# Mutating a minibinder against a Pseudomonas dehydratase

The target is the 3-hydroxymyristoyl/3-hydroxydecanoyl-(acyl carrier protein) dehydratase from Pseudomonas. Its binding site combines a helical surface, a short stretch of strand and the neighbouring loops, faced by the strands and a loop of a 65-residue minibinder.

Target sequence: MLSDSGLLALRNQGRRALTEALREHLRPHCETIALPRRWRLLRQMPLNTQGKLAQTDVQALLMAPRPKQPEVLDQQTIDGELHLNLMVPPDLAFFSGHFPKAPVLPGVVQVQWAITLGQQLLDLPPDFAGMEVLKFQQLVRPGDRLKLTLRFDAARAKLHFAFHNSENAPCSSGRIVLEGAHA

Starting binder: MLRLLSEETVQIGNWRLVEELREDDRGRLFLFLTASRPGDEYVLVFRSVDLAGDRYPPRYEFRRR

Folding the sequences together gives this model.
């Protein structure tokens, strides 16, 4: 489980530096062959309803691929707009390479998330056909809370999206051109 | 002149979106996005990225190539 200082180290130094520091911290207490080689970076332990860390849940977590999607914390529809509160998992697969010492959520992943969540939660034309007025402003980092707003303009077949951070500053926005009758 | 530091690719339908971080000889960081499918390509260019300030300045619009 990552503390606030662990999350800050991930943000400022990257996954490799953090895991090496954790490994070095454990070295006086473990045989070298017992030191962890695989790490899952979590803000919250996967406890069961009894508040315990079940071995089967740990094994499932370790065997699962690292996430490529945000955690959806809640959703609501307000005046025809879908509003989603998201958390960016610190364990996100994209943070290993983008960027090695300064993990940043890629802009293209933000576009993909808007489309994927839109397709899962709204009745949209199925085919991505382009994008317009794409803007990126604030960077998004591991552990960030985000607000995603989605609005489908059915007359023009365009999905409007906007990501804002927990300080309500804009992170990205744009219009996704969709088409349904074409393959 | 612009050295590739990092690349990330995502797939959306039959479109491939690519994001590249590049660096000039003064250490300034630039982000490039492309979106392509067979027969179509669009390029976005961002001038600089401030990793310490957590910002993309200035904003750029998506442009057809």
């Amino acid at each position: 489980m990552l503390s606030d200082s662990g999350l800050l180290a991930l943000r400022n130094q990257g996954r490799r530096a953090l895991t090496e520091a954790l490994r070095e911290h454990l070295r006086p207490h473990c045989e070298t062959i017992a030191l962890p080689r695989r790490w899952r970076l979590l803000r919250q332990m996967p406890l069961n309803t009894q508040g315990k860390l079940a071995q089967t849940d740990v094994q499932a977590l370790l065997m699962a691929p690292r996430p490529k999607q945000p955690e959806v914390l809640d959703q609501q529809t307000i005046d025809g707009e879908l509003h989603l509160n998201l958390m960016v998992p610190p364990d996100l697969a994209f943070f290993s390479g983008h960027f090695p010492k300064a993990p940043v959520l890629p802009g293209v992943v933000q576009v993909q998330w808007a489309i994927t969540l839109g397709q899962q939660l709204l009745d949209l034309p199925p085919d991505f056909a382009g994008m317009e007025v794409l803007k990126f402003q604030q960077l998004v980092r591991p552990g960030d809370r985000l607000k995603l707003t989605l609005r489908f303009d059915a007359a023009r077949a365009k999905l409007h999206f906007a990501f804002h951070n927990s300080e309500n500053a804009p992170c990205s926005s744009g219009r996704i051109v969709l088409e349904g009758a074409h393959a | 002149m612009l050295r590739l530091l990092s690349e990330e690719t995502v797939q959306i339908g039959n479109w491939r979106l690519v994001e590249e971080l590049r660096e000039d000889d003064r250490g300034r960081l630039f982000l490039f996005l492309t979106a392509s499918r067979p027969g179509d390509e669009y390029v976005l260019v961002f001038r600089s990225v401030d990793l310490a300030g957590d910002r993309y300045p200035p904003r750029y619009e998506f442009r057809r190539r």

All structures and binding effects described here were predicted by computation, not measured. Each mutant was built on, and compared with, the best design so far, called the incumbent. Mutations always refer to the binder.

## L17V and E19R

This mutant was expected to reduce affinity sharply, and it could not be placed reliably on the target. In the binder's second strand, Leu17 had rested on target Val108, Val111 and Met131, while Glu19 hydrogen-bonded to target His98 and the backbone of Gly107 and Val108. Arginine cannot accept those bonds and valine has less reach, so either could have been responsible.

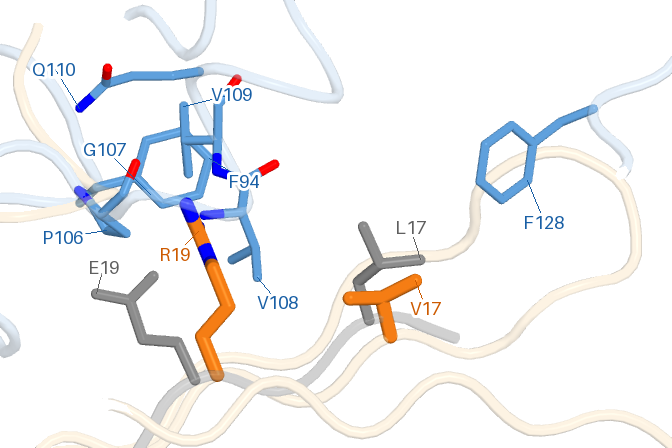
E19R and L17V overlaid on the earlier pose near target Pro106, Gly107 and Val108, with old side chains gray, new ones orange and target residues blue. Here and below, any dashes link polar atoms that lie close in one sampled model; some don't hold up in repeat predictions, and the text doesn't count them.

## I12L and F32R

A large gain in affinity was predicted, and this mutant became the incumbent. Leu12, in the first strand, touched the same target residues as isoleucine: Gln112, Ile115 and Phe128. Position 32 made no lasting contact before or after. Elsewhere, binder Trp15, Glu19 and Leu33 gained packing, perhaps because leucine's shape seated the sheet better, though the two mutations were not separated.

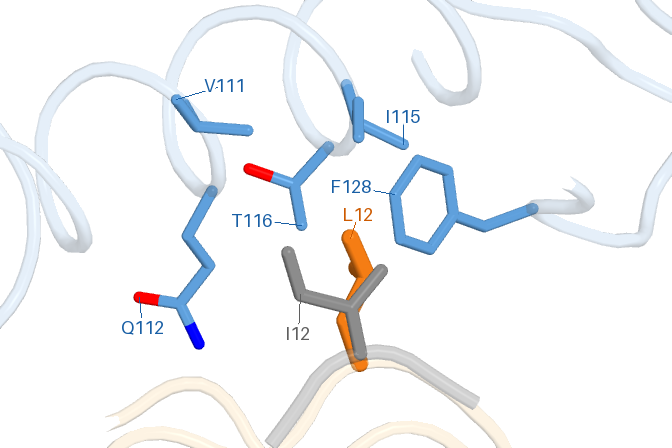
I12L beside target Gln112, Ile115 and Phe128.

## L12I and D50E

Affinity was expected to fall steeply. Ile12 kept the same partners, but the packing just gained by binder Trp15, Glu19 and Leu33 disappeared. In the loop, Asp50 had only grazed target Leu139, and glutamate made no steady contact. The reversal suggested a preference for leucine at position 12, although D50E may have contributed.

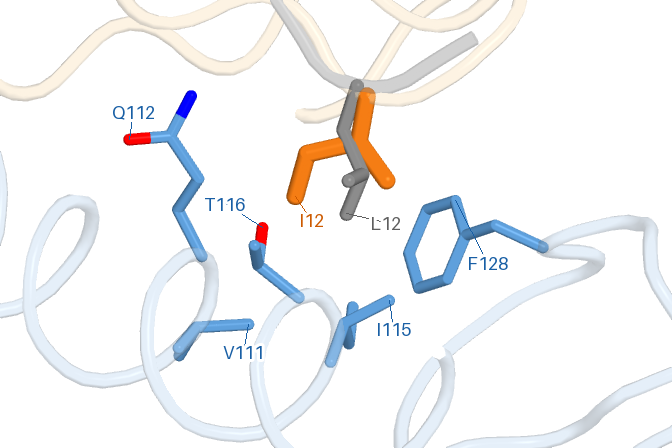
L12I beside target Gln112, Ile115 and Phe128.

## R37Q and D54N

These mutations were expected to reduce affinity. Gln37, in the third strand, lost arginine's salt bridge to target Glu179. In the loop, Asn54 added contacts with target Leu139 but replaced a salt bridge to target Arg141 with a hydrogen bond. The new contacts apparently did not repay the loss of two charge pairs.

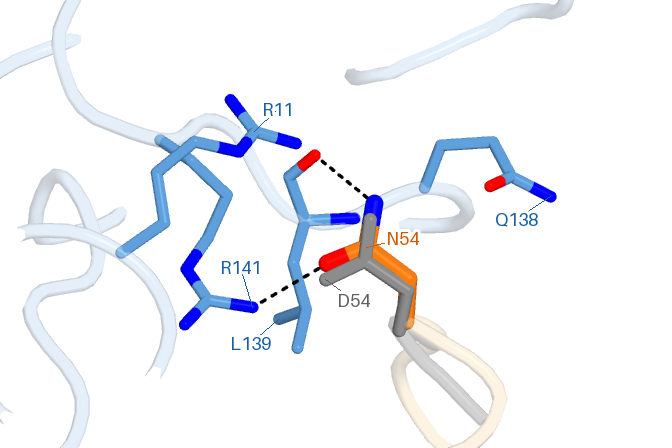
D54N near target Gln138, Leu139 and Arg141.

## E8R and F62L

Modelled affinity declined with this pair. Arg8, in the first strand, still touched target His98 and Pro106 and bonded to the backbone of Ser96, but lost glutamate's packing on Phe94. Position 62 had no steady target contact in either form. A long, positive side chain may have suited this ring-lined patch poorly.

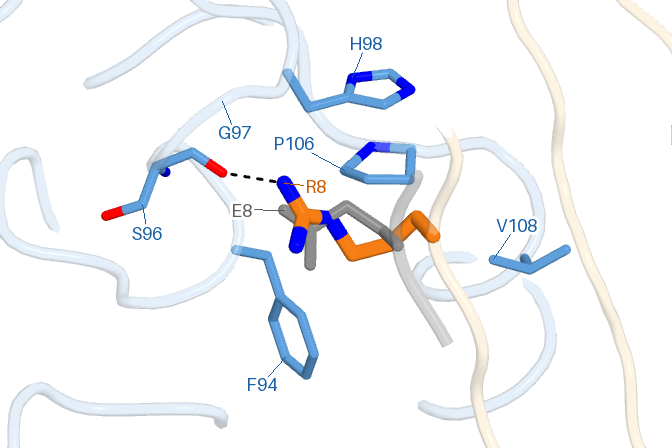
E8R among target Phe94, Ser96, His98 and Pro106.

## L12N and L44F

The prediction was a severe loss of affinity, with no dependable pose. Asparagine put a polar amide where Leu12 had met target Ile115 and Phe128. In the fourth strand, phenylalanine added bulk where Leu44 had touched target Phe136. Lost hydrophobic contact and crowding were both plausible causes.

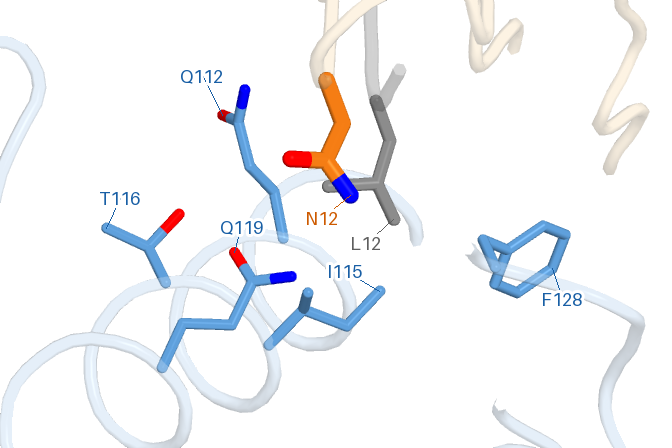
L12N near target Gln112, Ile115 and Phe128.

## L12H and D54F

This mutant was also expected to bind far more weakly, and its placement was uncertain. Histidine brought a polar ring to the same largely nonpolar patch, while Phe54 removed the charge that had paired with target Arg141.

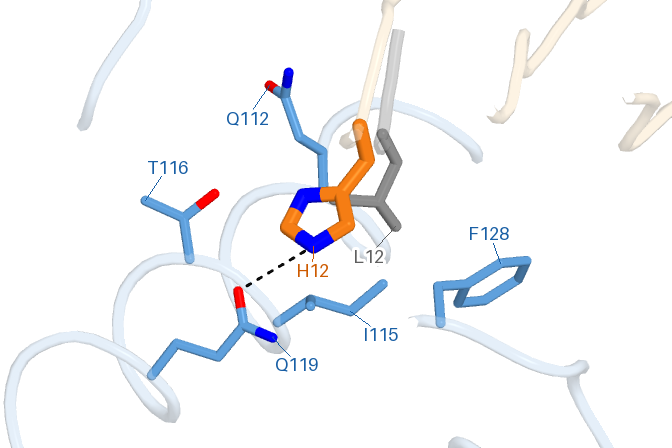
L12H near target Gln112, Ile115 and Phe128.

## E8V and A35M

Together these were expected to enhance affinity greatly, and both were carried forward in a new incumbent. Val8 kept glutamate's contacts with target Phe94, His98 and Pro106 without bringing a charge against them. In the third strand, Ala35 had scarcely reached target Met131, whereas methionine packed against both Met131 and Leu134. Binder Arg37 also gained a backbone partner in target Ala129. Better hydrophobic matching at either mutated position could explain the gain.

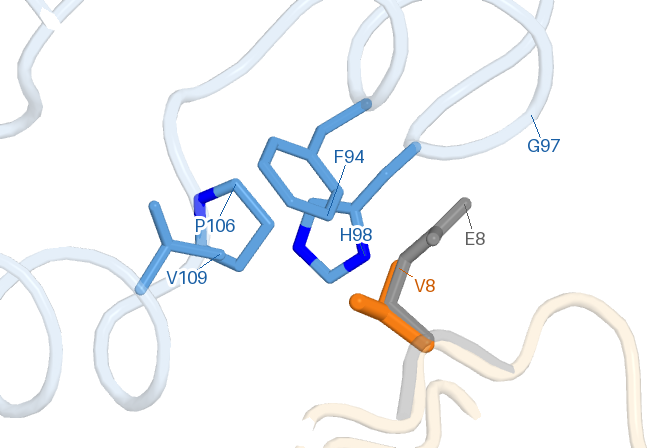
E8V against target Phe94, His98 and Pro106.

## L12V and Y56M

Predicted affinity dropped far below the incumbent's. Val12 kept leucine's partners, though with a shorter, beta-branched side chain. In the loop, Met56 retained the backbone bond to target Gln137 and packing on Phe136 and Leu139, but lost tyrosine's packing on Gln137 and Gln138. Both replacements probably covered the surface less fully.

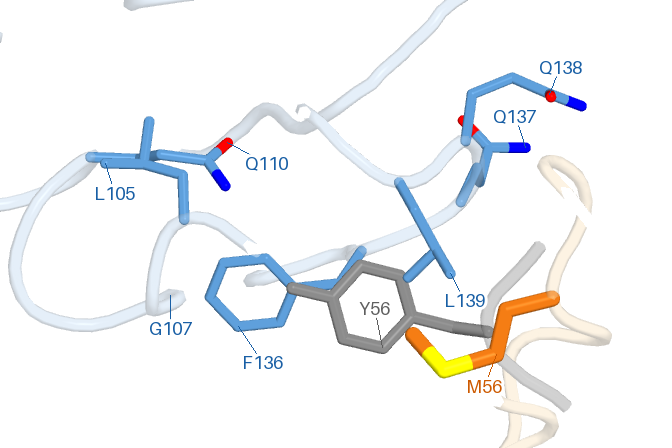
Y56M beside target Phe136, Gln137, Gln138 and Leu139.

## S6T and E19D

A large reduction in affinity was expected. Thr6, in the first strand, kept serine's bond to the target Gly97 backbone but packed on Gly97 instead of Phe99. Asp19 still bonded to the target Gly107 backbone, yet lost the bonds to His98 and Val108. One methylene shorter than glutamate, it seemed unable to span all three partners.

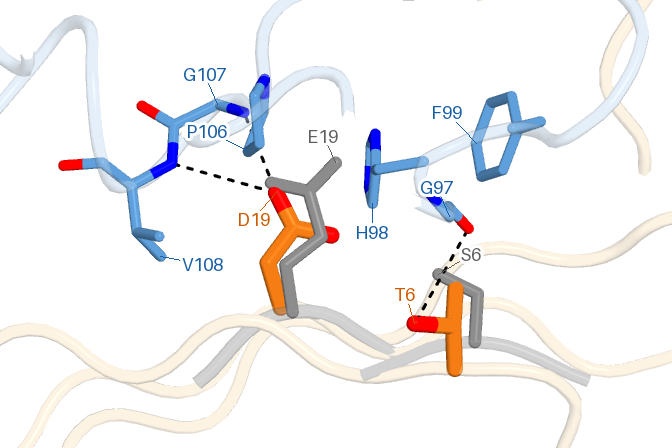
E19D and S6T near target Gly97, His98, Phe99, Gly107 and Val108.

## V49I and P58V

These loop mutations were expected to reduce affinity markedly. Neither original residue had steadily touched the target, and of the replacements only Val58 brushed it, at Phe136. Direct contacts did not explain the result, though losing proline may have loosened the loop.

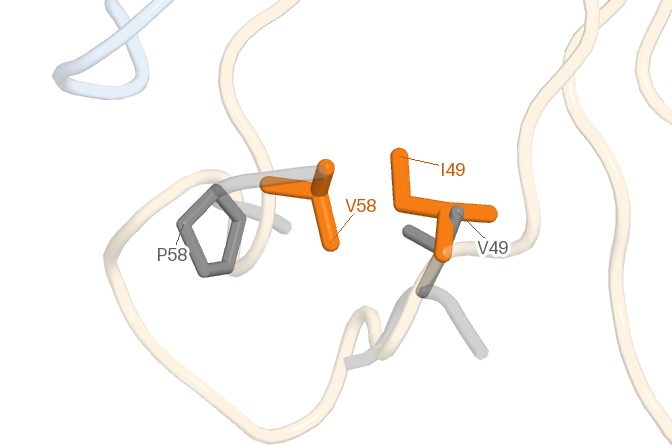
V49I and P58V, with no target residue close enough to be drawn.

## Y56V and P58V

Much weaker binding was predicted here too. Val56 kept the backbone bond to target Gln137, but its packing shrank to Leu139 alone. Val58 now lay against target Lys135, Phe136 and Gln137, which apparently could not substitute for tyrosine's broad ring and proline's rigidity.

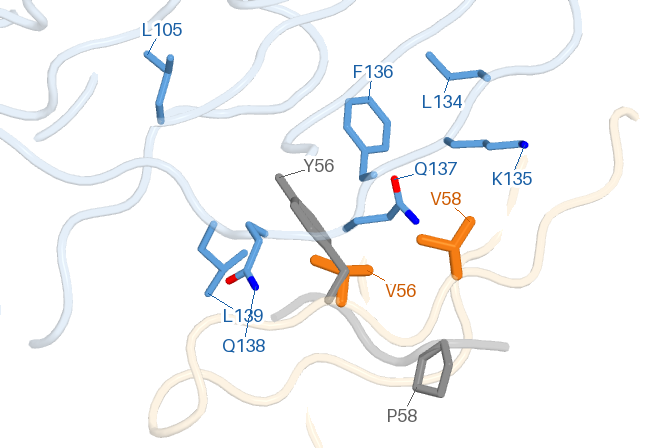
Y56V and P58V along target Lys135 to Leu139.

## P58V and R59D

This pair was expected to reduce affinity. Neither loop position held a steady target contact before or after, so any effect of the lost proline or reversed charge was probably indirect.

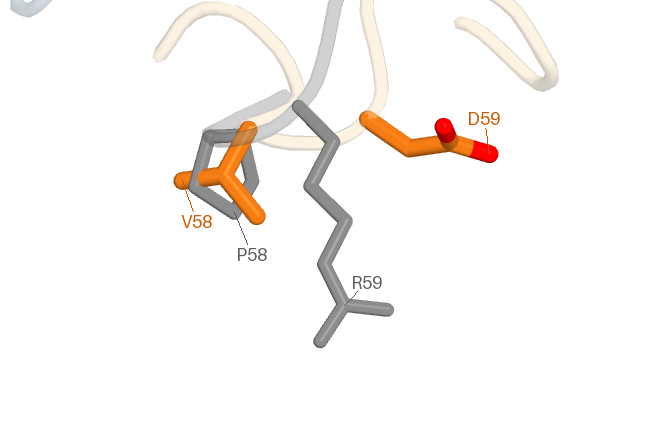
P58V and R59D, with no target residue within drawing range.

## P58V and R63W

Computed affinity fell substantially. Neither position 58 nor position 63, in the fifth strand, steadily engaged the target in either form. Binder Gln11 lost its backbone bond to target Gln112 amid other shifts, but the contacts offered no direct cause.

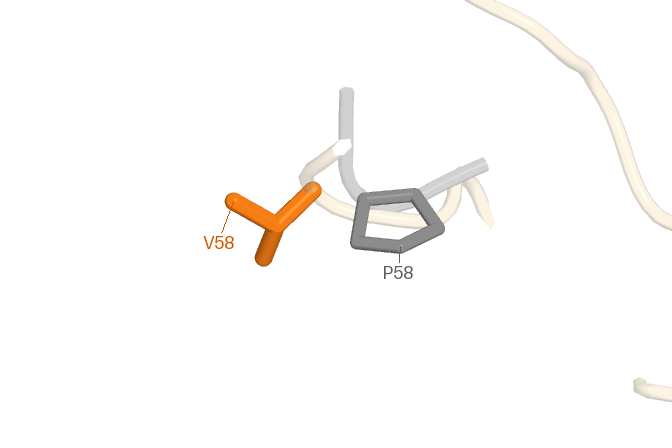
P58V, with no target residue near enough to show.

## L51W and R55H

The mutant was expected to lose much of its affinity. In the loop, Leu51 had packed on target Phe99 and Ala102 and bonded through its backbone to Arg141. Trp51 kept Phe99 and reached target Val104 and Leu139, but lost Ala102 and that bond. His55 hydrogen-bonded to target Gln138, which arginine had merely skimmed. Binder Gly53 also lost its bond to target Arg141, suggesting that the larger ring may have displaced the loop.

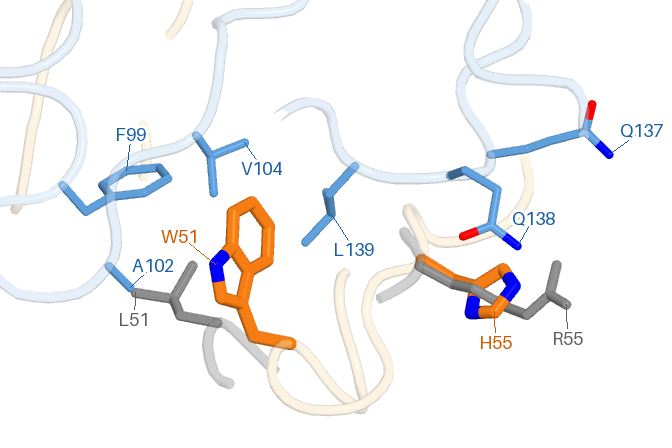
L51W and R55H near target Phe99, Val104, Gln138 and Leu139.

## R37Q and R55F

These mutations were expected to reduce affinity considerably. Gln37 gave up arginine's salt bridge to target Glu179, along with its packing and hydrogen bond at Ala129. Phe55, like the arginine it replaced, only grazed the target loop, seemingly offering little in return.

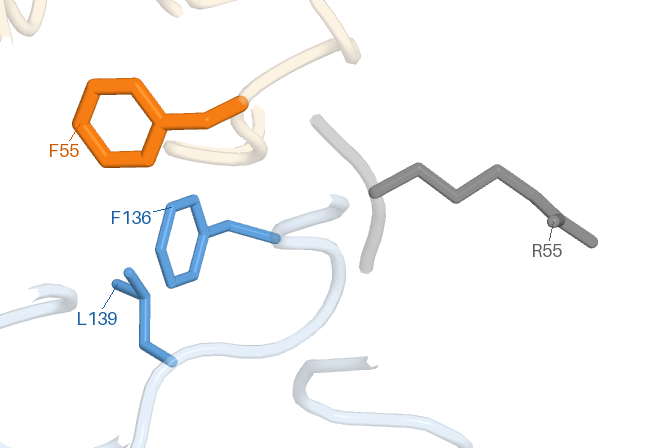
R55F near target Phe136 and Leu139, with the old binder overlaid on the new pose.

## What the predictions favor

The best design carried E8V, I12L, F32R and A35M. It had a confidently modelled interface and was expected to bind far more strongly than the start.

Final binder: MLRLLSEVTVQLGNWRLVEELREDDRGRLFLRLTMSRPGDEYVLVFRSVDLAGDRYPPRYEFRRR

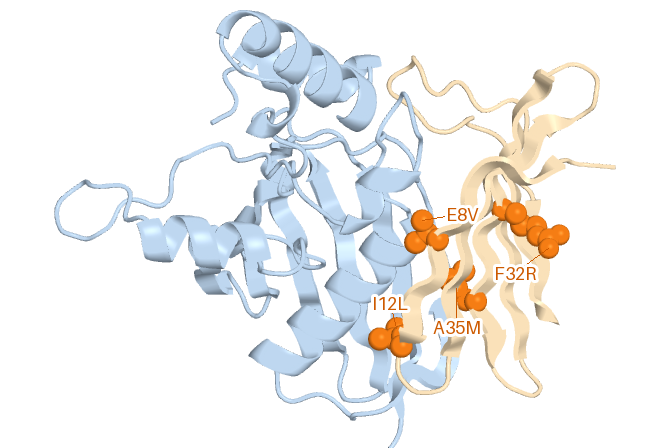
The final complex, with the target pale blue, the binder pale orange and side chains that differ from the start as orange spheres.

Because mutations came in pairs, preferences at single positions remain inferences. The predictions favor nonpolar side chains of fitting shape along the binder's sheet: Val8 against target Phe94 and Pro106, Leu12 against target Ile115 and Phe128, and Met35 against target Met131 and Leu134. Binder Trp15, Leu17, Leu33, Leu44 and Phe46 complete this surface over target Val108, Phe128 and Phe136.

They also favor polar anchors with the right reach and charge: binder Glu19 for target His98 and the Gly107–Val108 backbone, and binder Arg37 for target Glu179. In the binder's loop, they favor Leu51 beside target Phe99, Asp54 pairing its backbone with target Leu139, and the broad ring of Tyr56 across target Phe136 to Leu139.

The changes to avoid, on these predictions, are polar or beta-branched residues at binder position 12, shortening or reversing the charge of Glu19, neutralizing Arg37, enlarging Leu51 and shrinking Tyr56. Pro58 also appears worth keeping despite lacking steady target contact, since every mutant that replaced it was predicted to bind more weakly.